Design review of a nanobody against a bacterial DUF4325 domain-containing protein

The surface covered in these models was the C-terminal helix of a bacterial DUF4325 domain-containing protein, together with a neighbouring helix, a strand and nearby loops. Nothing was made or assayed, so all structures and binding effects are predictions.

Target sequence: MIIQLNKFGTTLTSRQDGKEACNAYSSTLGSVADNEEIKIDFDGVVTFTPSWADEFITPILKIYGNRVKLMSTNNPSVNATLKLLAKIG

Starting nanobody: QVQLQESGGGSVQAGGSLTLSCAASGYDFSDYPYGWFRQAPGKENEGVAAILAEEGYTTYADSVKGRFTISRDNAKDTVYLRMNSLKPEDTAIYYCASLGDDYFDDDDDDYWGQGTQVTVSS

Predicted structure:
Amino acid sequence: MIIQLNKFGTTLTSRQDGKEACNAYSSTLGSVADNEEIKIDFDGVVTFTPSWADEFITPILKIYGNRVKLMSTNNPSVNATLKLLAKIG
Amino acid sequence: QVQLQESGGGSVQAGGSLTLSCAASGYDFSDYPYGWFRQAPGKENEGVAAILAEEGYTTYADSVKGRFTISRDNAKDTVYLRMNSLKPEDTAIYYCASLGDDYFDDDDDDYWGQGTQVTVSS
């Protein structure tokens, strides 16, 4: 399964929007096979903040663990946000 | 080359307050995210708070939420950490860092200050 974050917009900044995106995707996540990887695609995202990410990425990591793969990008906002989430917990 | 200099550390009684400052030089301050990190004796470095370049969005470690506030002053090229309700477990060397875009690759383009000691007595 690939989750394309740009389908939620290019400016992913609001905690409330992140929570709503996670809730909206929960039924689709529920259909993932037990050994299926969940890939998160940052392509097309312009701004990605810790507030949005903490409401979307963090719950998915808690539920699915090592099955979650964060796809690489050169976007500075995404890199900074993921670095902060990894170091601040 | 980027240079970061922390100041404002010291000793304080539990329940007290301190404000740390981090002066940045050598590049465009407003283009970068900044973070405060800490390392207690015998412990690994942990992130405390961060502030993004865009819109100044902030995040905090659970252990400091509601007690610490990160802010930035782009006119002074300075990042602040206001620490309230300090506890002995907040005792550590606190580091300011400018955060690069290297999460997904092996290059390290973060820049770190030398650190400032915060000691909280019970």

Residues are numbered sequentially along each chain, without an antibody numbering scheme. Each design was built on and compared with the template, meaning the best design up to that point. The first template was the starting nanobody, which could not be placed reliably on the target.

1. D102L replaced an acidic CDR3 residue with a hydrophobic one. Without a reliable pose, D102 had no assignable partners. The predicted change in binding was a decrease. The variant's placement was also uncertain, so no contact explained the loss.

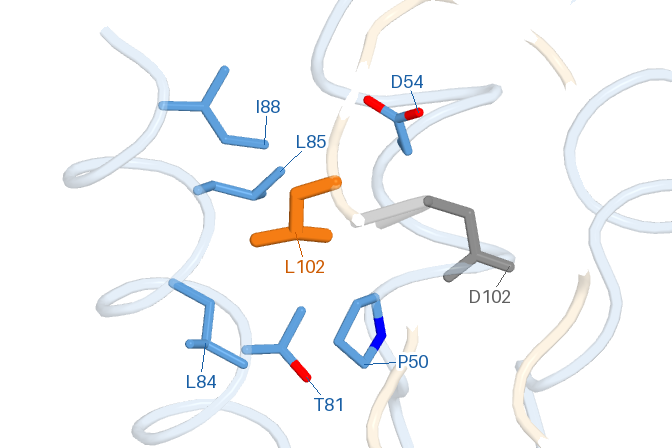
D102L near target P50, D54, L84, L85 and I88, with the old binder laid onto the new pose, the old side chain gray, the new one orange and target residues blue. Each close-up shows one of several predicted models, with close polar atoms joined by dashes; some don't hold up in repeat predictions, and the text doesn't count them.

2. L52N put a polar amide in place of a CDR2 leucine whose partners were likewise unknown. Introducing it was predicted to lower binding. Again no dependable pose emerged to suggest a reason.

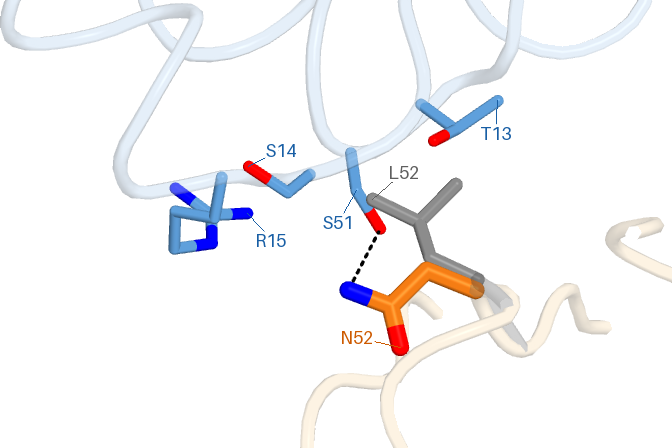
L52N near target T13, S14, R15 and S51, with the old binder laid onto the new pose.

3. T59L exchanged a small polar CDR2 residue, also without defined contacts, for leucine. The binder bearing it was predicted to engage the target far more tightly. A credible pose appeared, with L59 against target P50, D54, L84, L85 and I88. The longer nonpolar side chain probably helped settle the binder on this mostly hydrophobic patch between two helices. This design became the template.

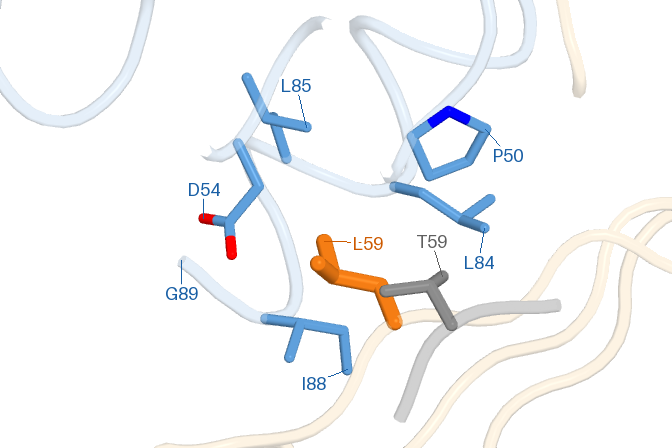
T59L with target P50, D54, L84, L85, I88 and G89.

4. L52V shortened the CDR2 leucine, which now rested on target P50, A80 and L84. The modelled grip was thereby loosened. V52 kept P50 and L84 but no longer reached A80, and binder Y57 and K65 lost contacts with target T49 and D54, respectively. Gains elsewhere, including a salt bridge from binder D102 to target K83, apparently did not offset the poorer fit.

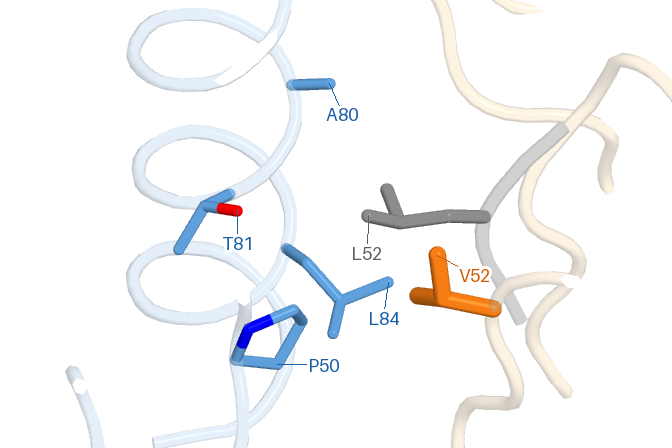
L52V with target P50, A80, T81 and L84.

5. I51L moved a branch point in a CDR2 residue that only grazed target L84. The variant was dropped, with much worse predicted binding. L51 made no lasting target contact, and the backbone hydrogen bond from binder D101 to target A80 disappeared, as did the salt bridge from binder K65 to target D54. So large an effect from a marginal contact suggested that I51 supported the shape of CDR2.

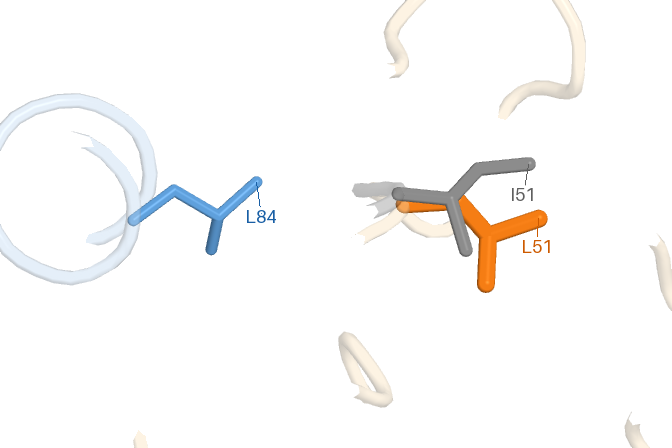
I51L with target L84.

6. A50G removed a CDR2 methyl group that lay against target L84 and I88. In the prediction, this seemed to help binding. G50 only brushed those residues, while binder framework residue F37 gained contact with target I88, although a few contacts in CDR1 and CDR3 were lost. Removing the methyl may have let the helix seat closer to the framework. A50G joined T59L in the template.

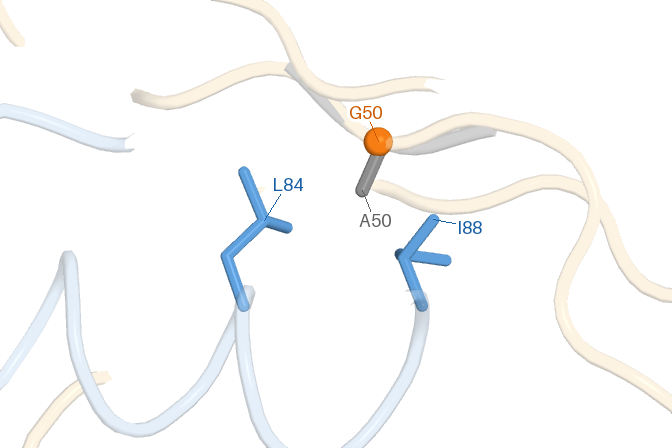
A50G with target L84 and I88.

7. L59I substituted an isomer for the CDR2 leucine touching target P50, D54, L84, L85 and I88. The computed change in binding was a large decrease. I59 touched the same residues, so its partners did not explain the result. In CDR3, F104 lost target N79, and D102 replaced D108 in pairing with target K83, perhaps because the different shape shifted the binder.

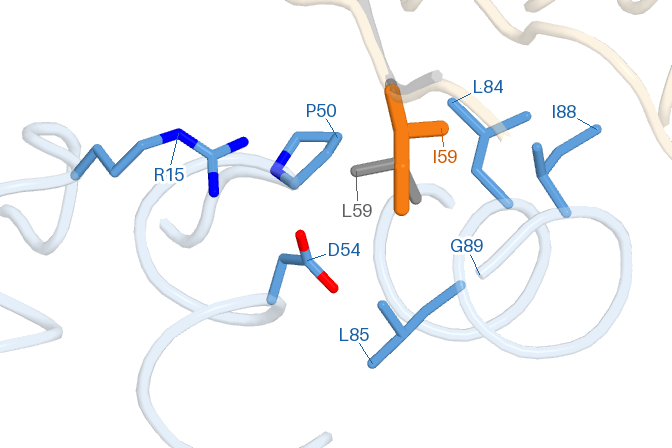
L59I with target R15, P50, D54, L84, L85, I88 and G89.

8. P33I in CDR1 was combined with L99F and D101R in CDR3. P33 had no stable contact, L99 skimmed target L84 and K87, and D101 lay against target A80. Introducing all three was predicted to raise binding. I33 packed against target A80 and K83, F99 against K87, and R101 against A80, with which it also formed a backbone-to-backbone hydrogen bond. Binder G100 and D102 gained backbone hydrogen bonds to target K83, while D108 and D110 lost their salt bridges to it. Closer packing along the helix plausibly outweighed those ion pairs, though no single substitution could be credited. All three entered the template.

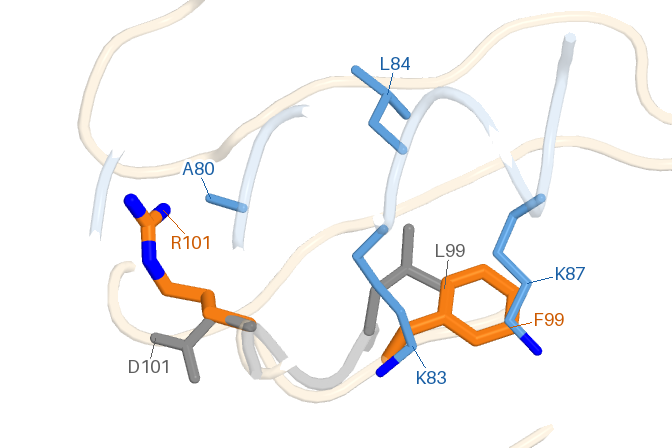
D101R and L99F with target A80, K83, L84 and K87.

9. L52A in CDR2 came with R101N and D102N in CDR3. L52 had touched target A80 and L84, R101 had packed and hydrogen-bonded with A80, and the D102 backbone had bonded to K83. This binder was predicted to engage the target less tightly than the template. A52 retained only L84, N101 merely grazed N79 and A80, and N102 kept the bond to K83. Thinner coverage of target A80 was a likely cause, but the substitutions could not be separated.

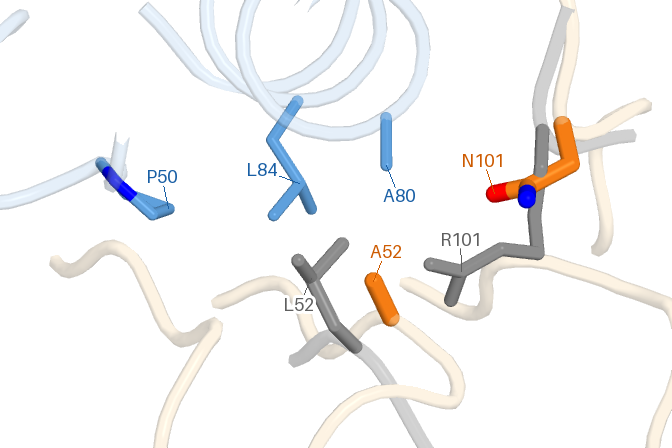
R101N and L52A with target P50, A80 and L84.

10. Y103G removed a CDR3 ring that contacted target L70, N79, L82 and K83, at a position whose backbone bonded to N79. The predicted grip was loosened. G103 made only a backbone hydrogen bond to target K83. Binder F104 also lost target M71 and S72, and binder R101 lost its bond to A80. The bulky side chain had probably both covered nonpolar surface and steadied the loop.

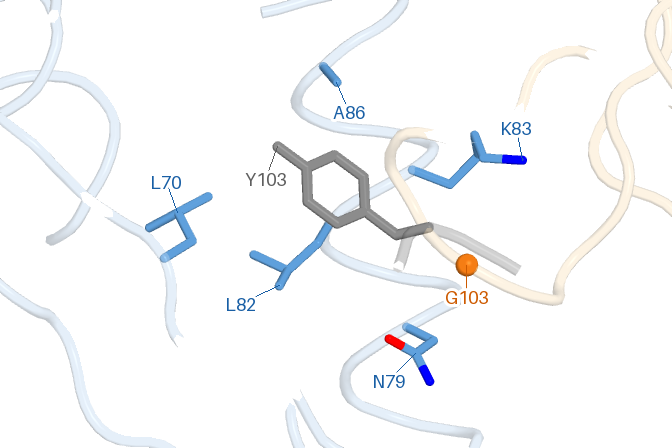
Y103G with target L70, N79, L82, K83 and A86.

11. F104Y added a hydroxyl to the CDR3 ring lying against target L70, M71, S72, T73 and L82, where the binder backbone also bonded to N79. The variant showed neither gain nor loss in predicted binding, and the template stood. Y104 hydrogen-bonded to the backbone of target L70 and M71, but gave up packing on L70 and T73 and the bond to N79. The new polar contacts seemed to balance the losses.

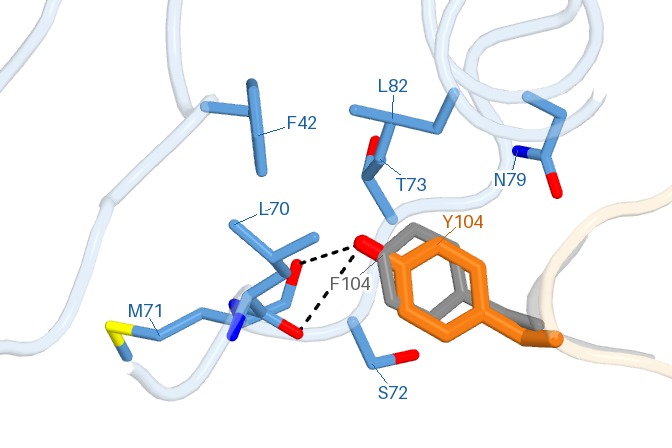
F104Y with target F42, L70, M71, S72, T73, N79 and L82.

12. L59T restored the original CDR2 threonine, alongside D102N and D106E in CDR3. L59 had touched target D54, L84, L85 and I88, while D102 and D106 held target K83 by a backbone hydrogen bond and a salt bridge, respectively. The combination seemed neutral for predicted binding. T59 kept all but D54, N102 kept its bond, and binder D107 took over the salt bridge as E106 disengaged. Leucine may have mattered less once other contacts supported the pose, although the accompanying substitutions could have masked a cost.

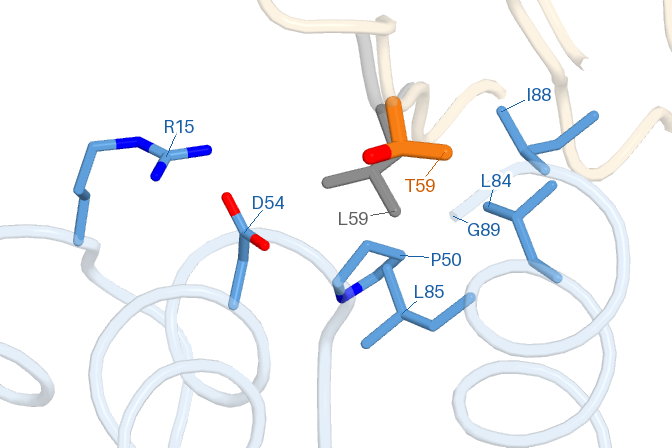
L59T with target R15, P50, D54, L84, L85, I88 and G89.

13. Y57F in CDR2 was joined by G100D and D106T in CDR3. Y57 had rested on target T49 and P50, the G100 backbone had bonded to target K83, and D106 had paired with that lysine. The predicted change in binding was essentially none. F57 kept both partners, and D100 kept its backbone bond. T106 disengaged, but binder D100 and D108 formed salt bridges to K83, suggesting that the loop's acidic residues could stand in for one another.

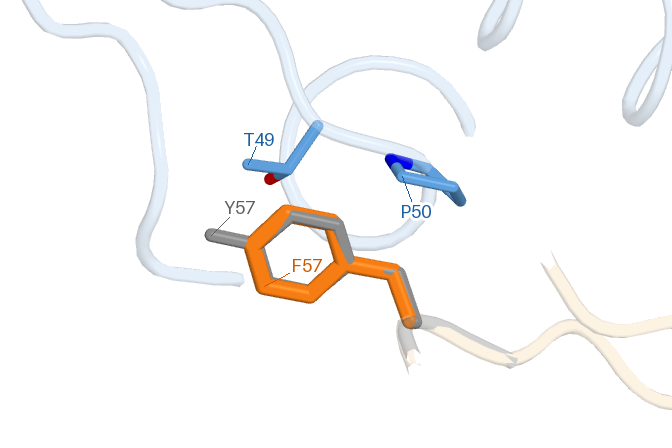
Y57F with target T49 and P50.

14. I33F enlarged the CDR1 residue that sat against target A80 and K83. Introducing the ring was predicted to lower binding. F33 contacted target K83, L84 and K87 but left A80. It was probably too bulky for the space isoleucine occupied, and its additional partners did not compensate.

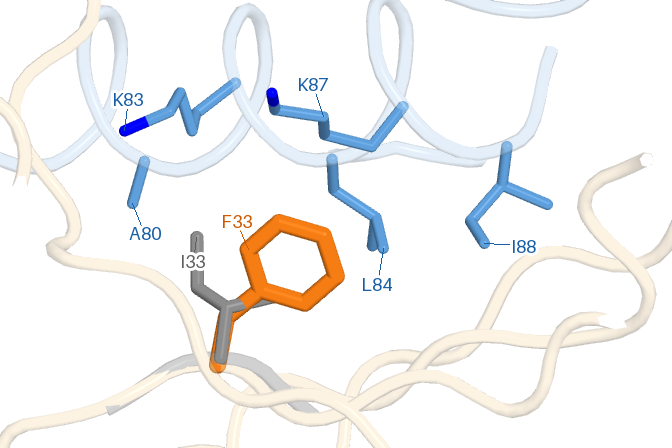
I33F with target A80, K83, L84, K87 and I88.

15. Y57H placed a smaller, more polar ring at the CDR2 position touching target T49 and P50. This binder was expected to engage the target about as tightly as the template. H57 kept both contacts, suggesting that a flat ring was enough here and the tyrosine hydroxyl was dispensable.

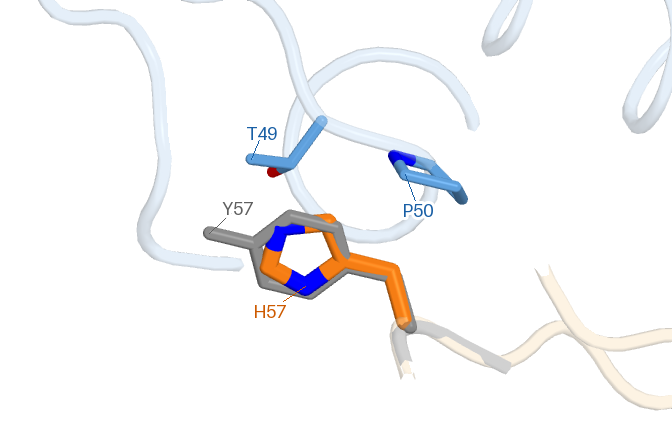
Y57H with target T49 and P50.

16. L52G removed the CDR2 side chain covering target A80 and L84. The computed grip was thereby loosened. G52 only skimmed L84, and binder L59 and R101 lost packing on target L84 and A80, respectively, despite some gains nearby. As with valine and alanine, the smaller residue failed to reach A80, which pointed to a need for leucine's length.

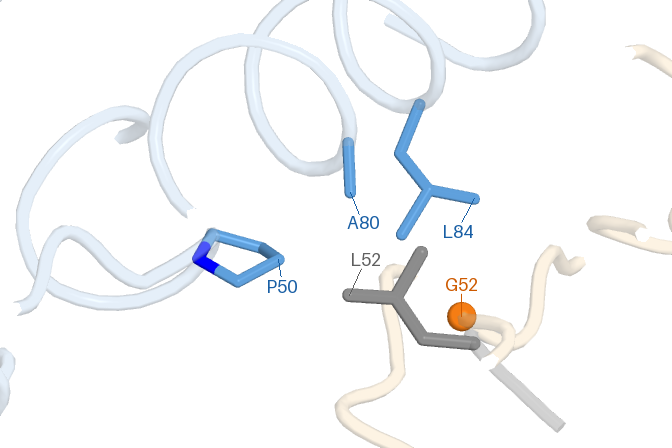
L52G with target P50, A80 and L84.

17. D102M put a long nonpolar side chain at the CDR3 position whose backbone bonded to target K83. The variant was dropped, as predicted binding was far worse. M102 packed against target A80, but the backbone hydrogen bonds from binder positions 100, 101 and 102 all vanished. Leucine had also fared poorly here, whereas asparagine had preserved the bond to K83, so a short polar residue probably helped maintain the loop's conformation.

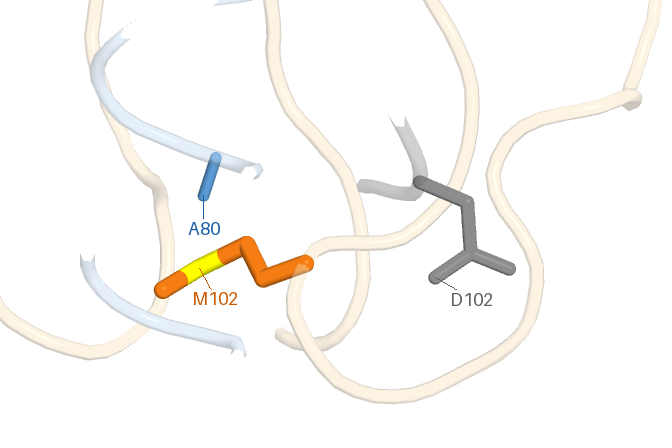
D102M near target A80, with the old binder laid onto the new pose.

18. G50S added a small polar side chain where the CDR2 glycine lightly touched target L84 and I88. In the model, this seemed to hurt binding. S50 packed against both, but binder F37 lost target I88. Alanine had given the same arrangement, suggesting that even a small side chain held the helix away from the framework.

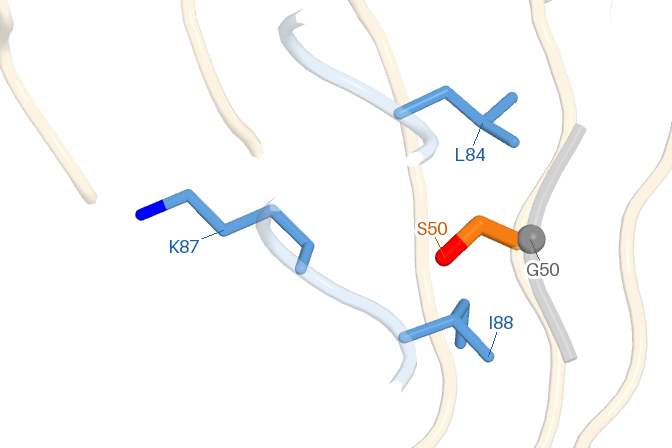
G50S with target L84, K87 and I88.

19. Y103M offered a flexible nonpolar side chain in place of the CDR3 ring on target L70, N79, L82 and K83. The predicted change in binding was negligible. M103 kept the backbone bond to N79 and most of the packing, exchanging L70 for A86, while binder F104 lost target T73 and its own bond to N79. Taken with the glycine result, this suggested that bulk mattered more than aromaticity.

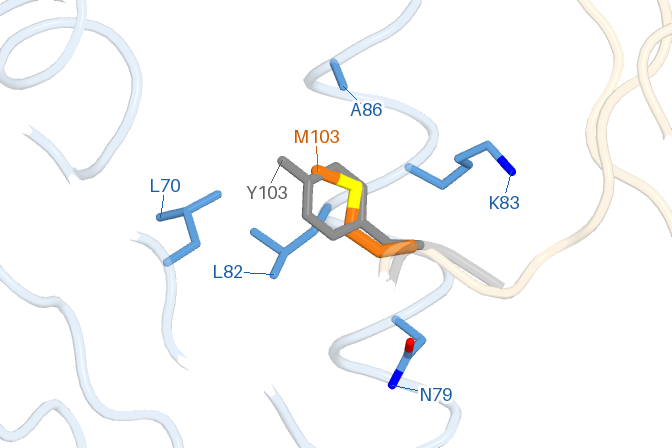
Y103M with target L70, N79, L82, K83 and A86.

The best overall was design 8, carrying P33I, A50G, T59L, L99F and D101R. Its predicted binding was far better than that of the starting nanobody, and its interface was modelled with confidence.

Final nanobody: QVQLQESGGGSVQAGGSLTLSCAASGYDFSDYIYGWFRQAPGKENEGVAGILAEEGYTLYADSVKGRFTISRDNAKDTVYLRMNSLKPEDTAIYYCASFGRDYFDDDDDDYWGQGTQVTVSS

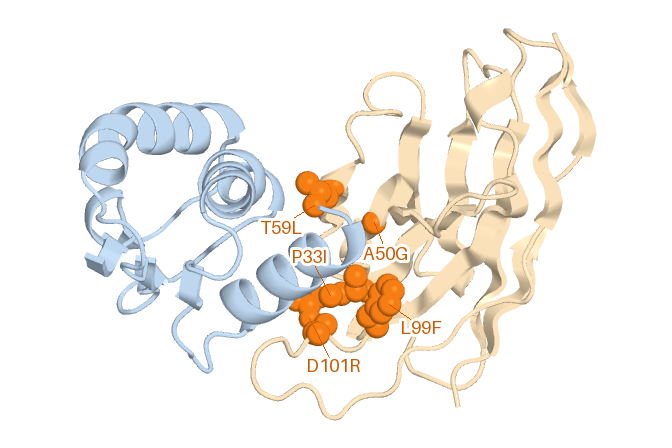
The whole final complex, with the target pale blue, the binder pale orange and side chains that differ from the start as orange spheres.

The predictions favored close nonpolar packing along the target's C-terminal helix. Target A80, L84, L85 and I88 were best covered by leucine at binder position 52, isoleucine at 33 and leucine at 59, with glycine at 50 apparently leaving room for F37. Threonine at 59 was tolerated in a later combination. Binder F99 lay against target K87, and a ring at 57, whether tyrosine, phenylalanine or histidine, served target T49 and P50.

In CDR3, the models favored backbone hydrogen bonds from positions 100 to 104 to target N79, A80 and K83, with a short polar residue at 102. Target L82 and the adjoining strand and loop suited tyrosine or methionine at 103 and phenylalanine or tyrosine at 104. Acidic residues paired with target K83 and K87, though the partner for K83 appeared interchangeable. The predictions argued against shortening L52, adding a side chain at 50, placing phenylalanine at 33, making 102 hydrophobic or stripping 103 to glycine. They also disfavored the seemingly conservative I51L and L59I, both of which carried large computed penalties.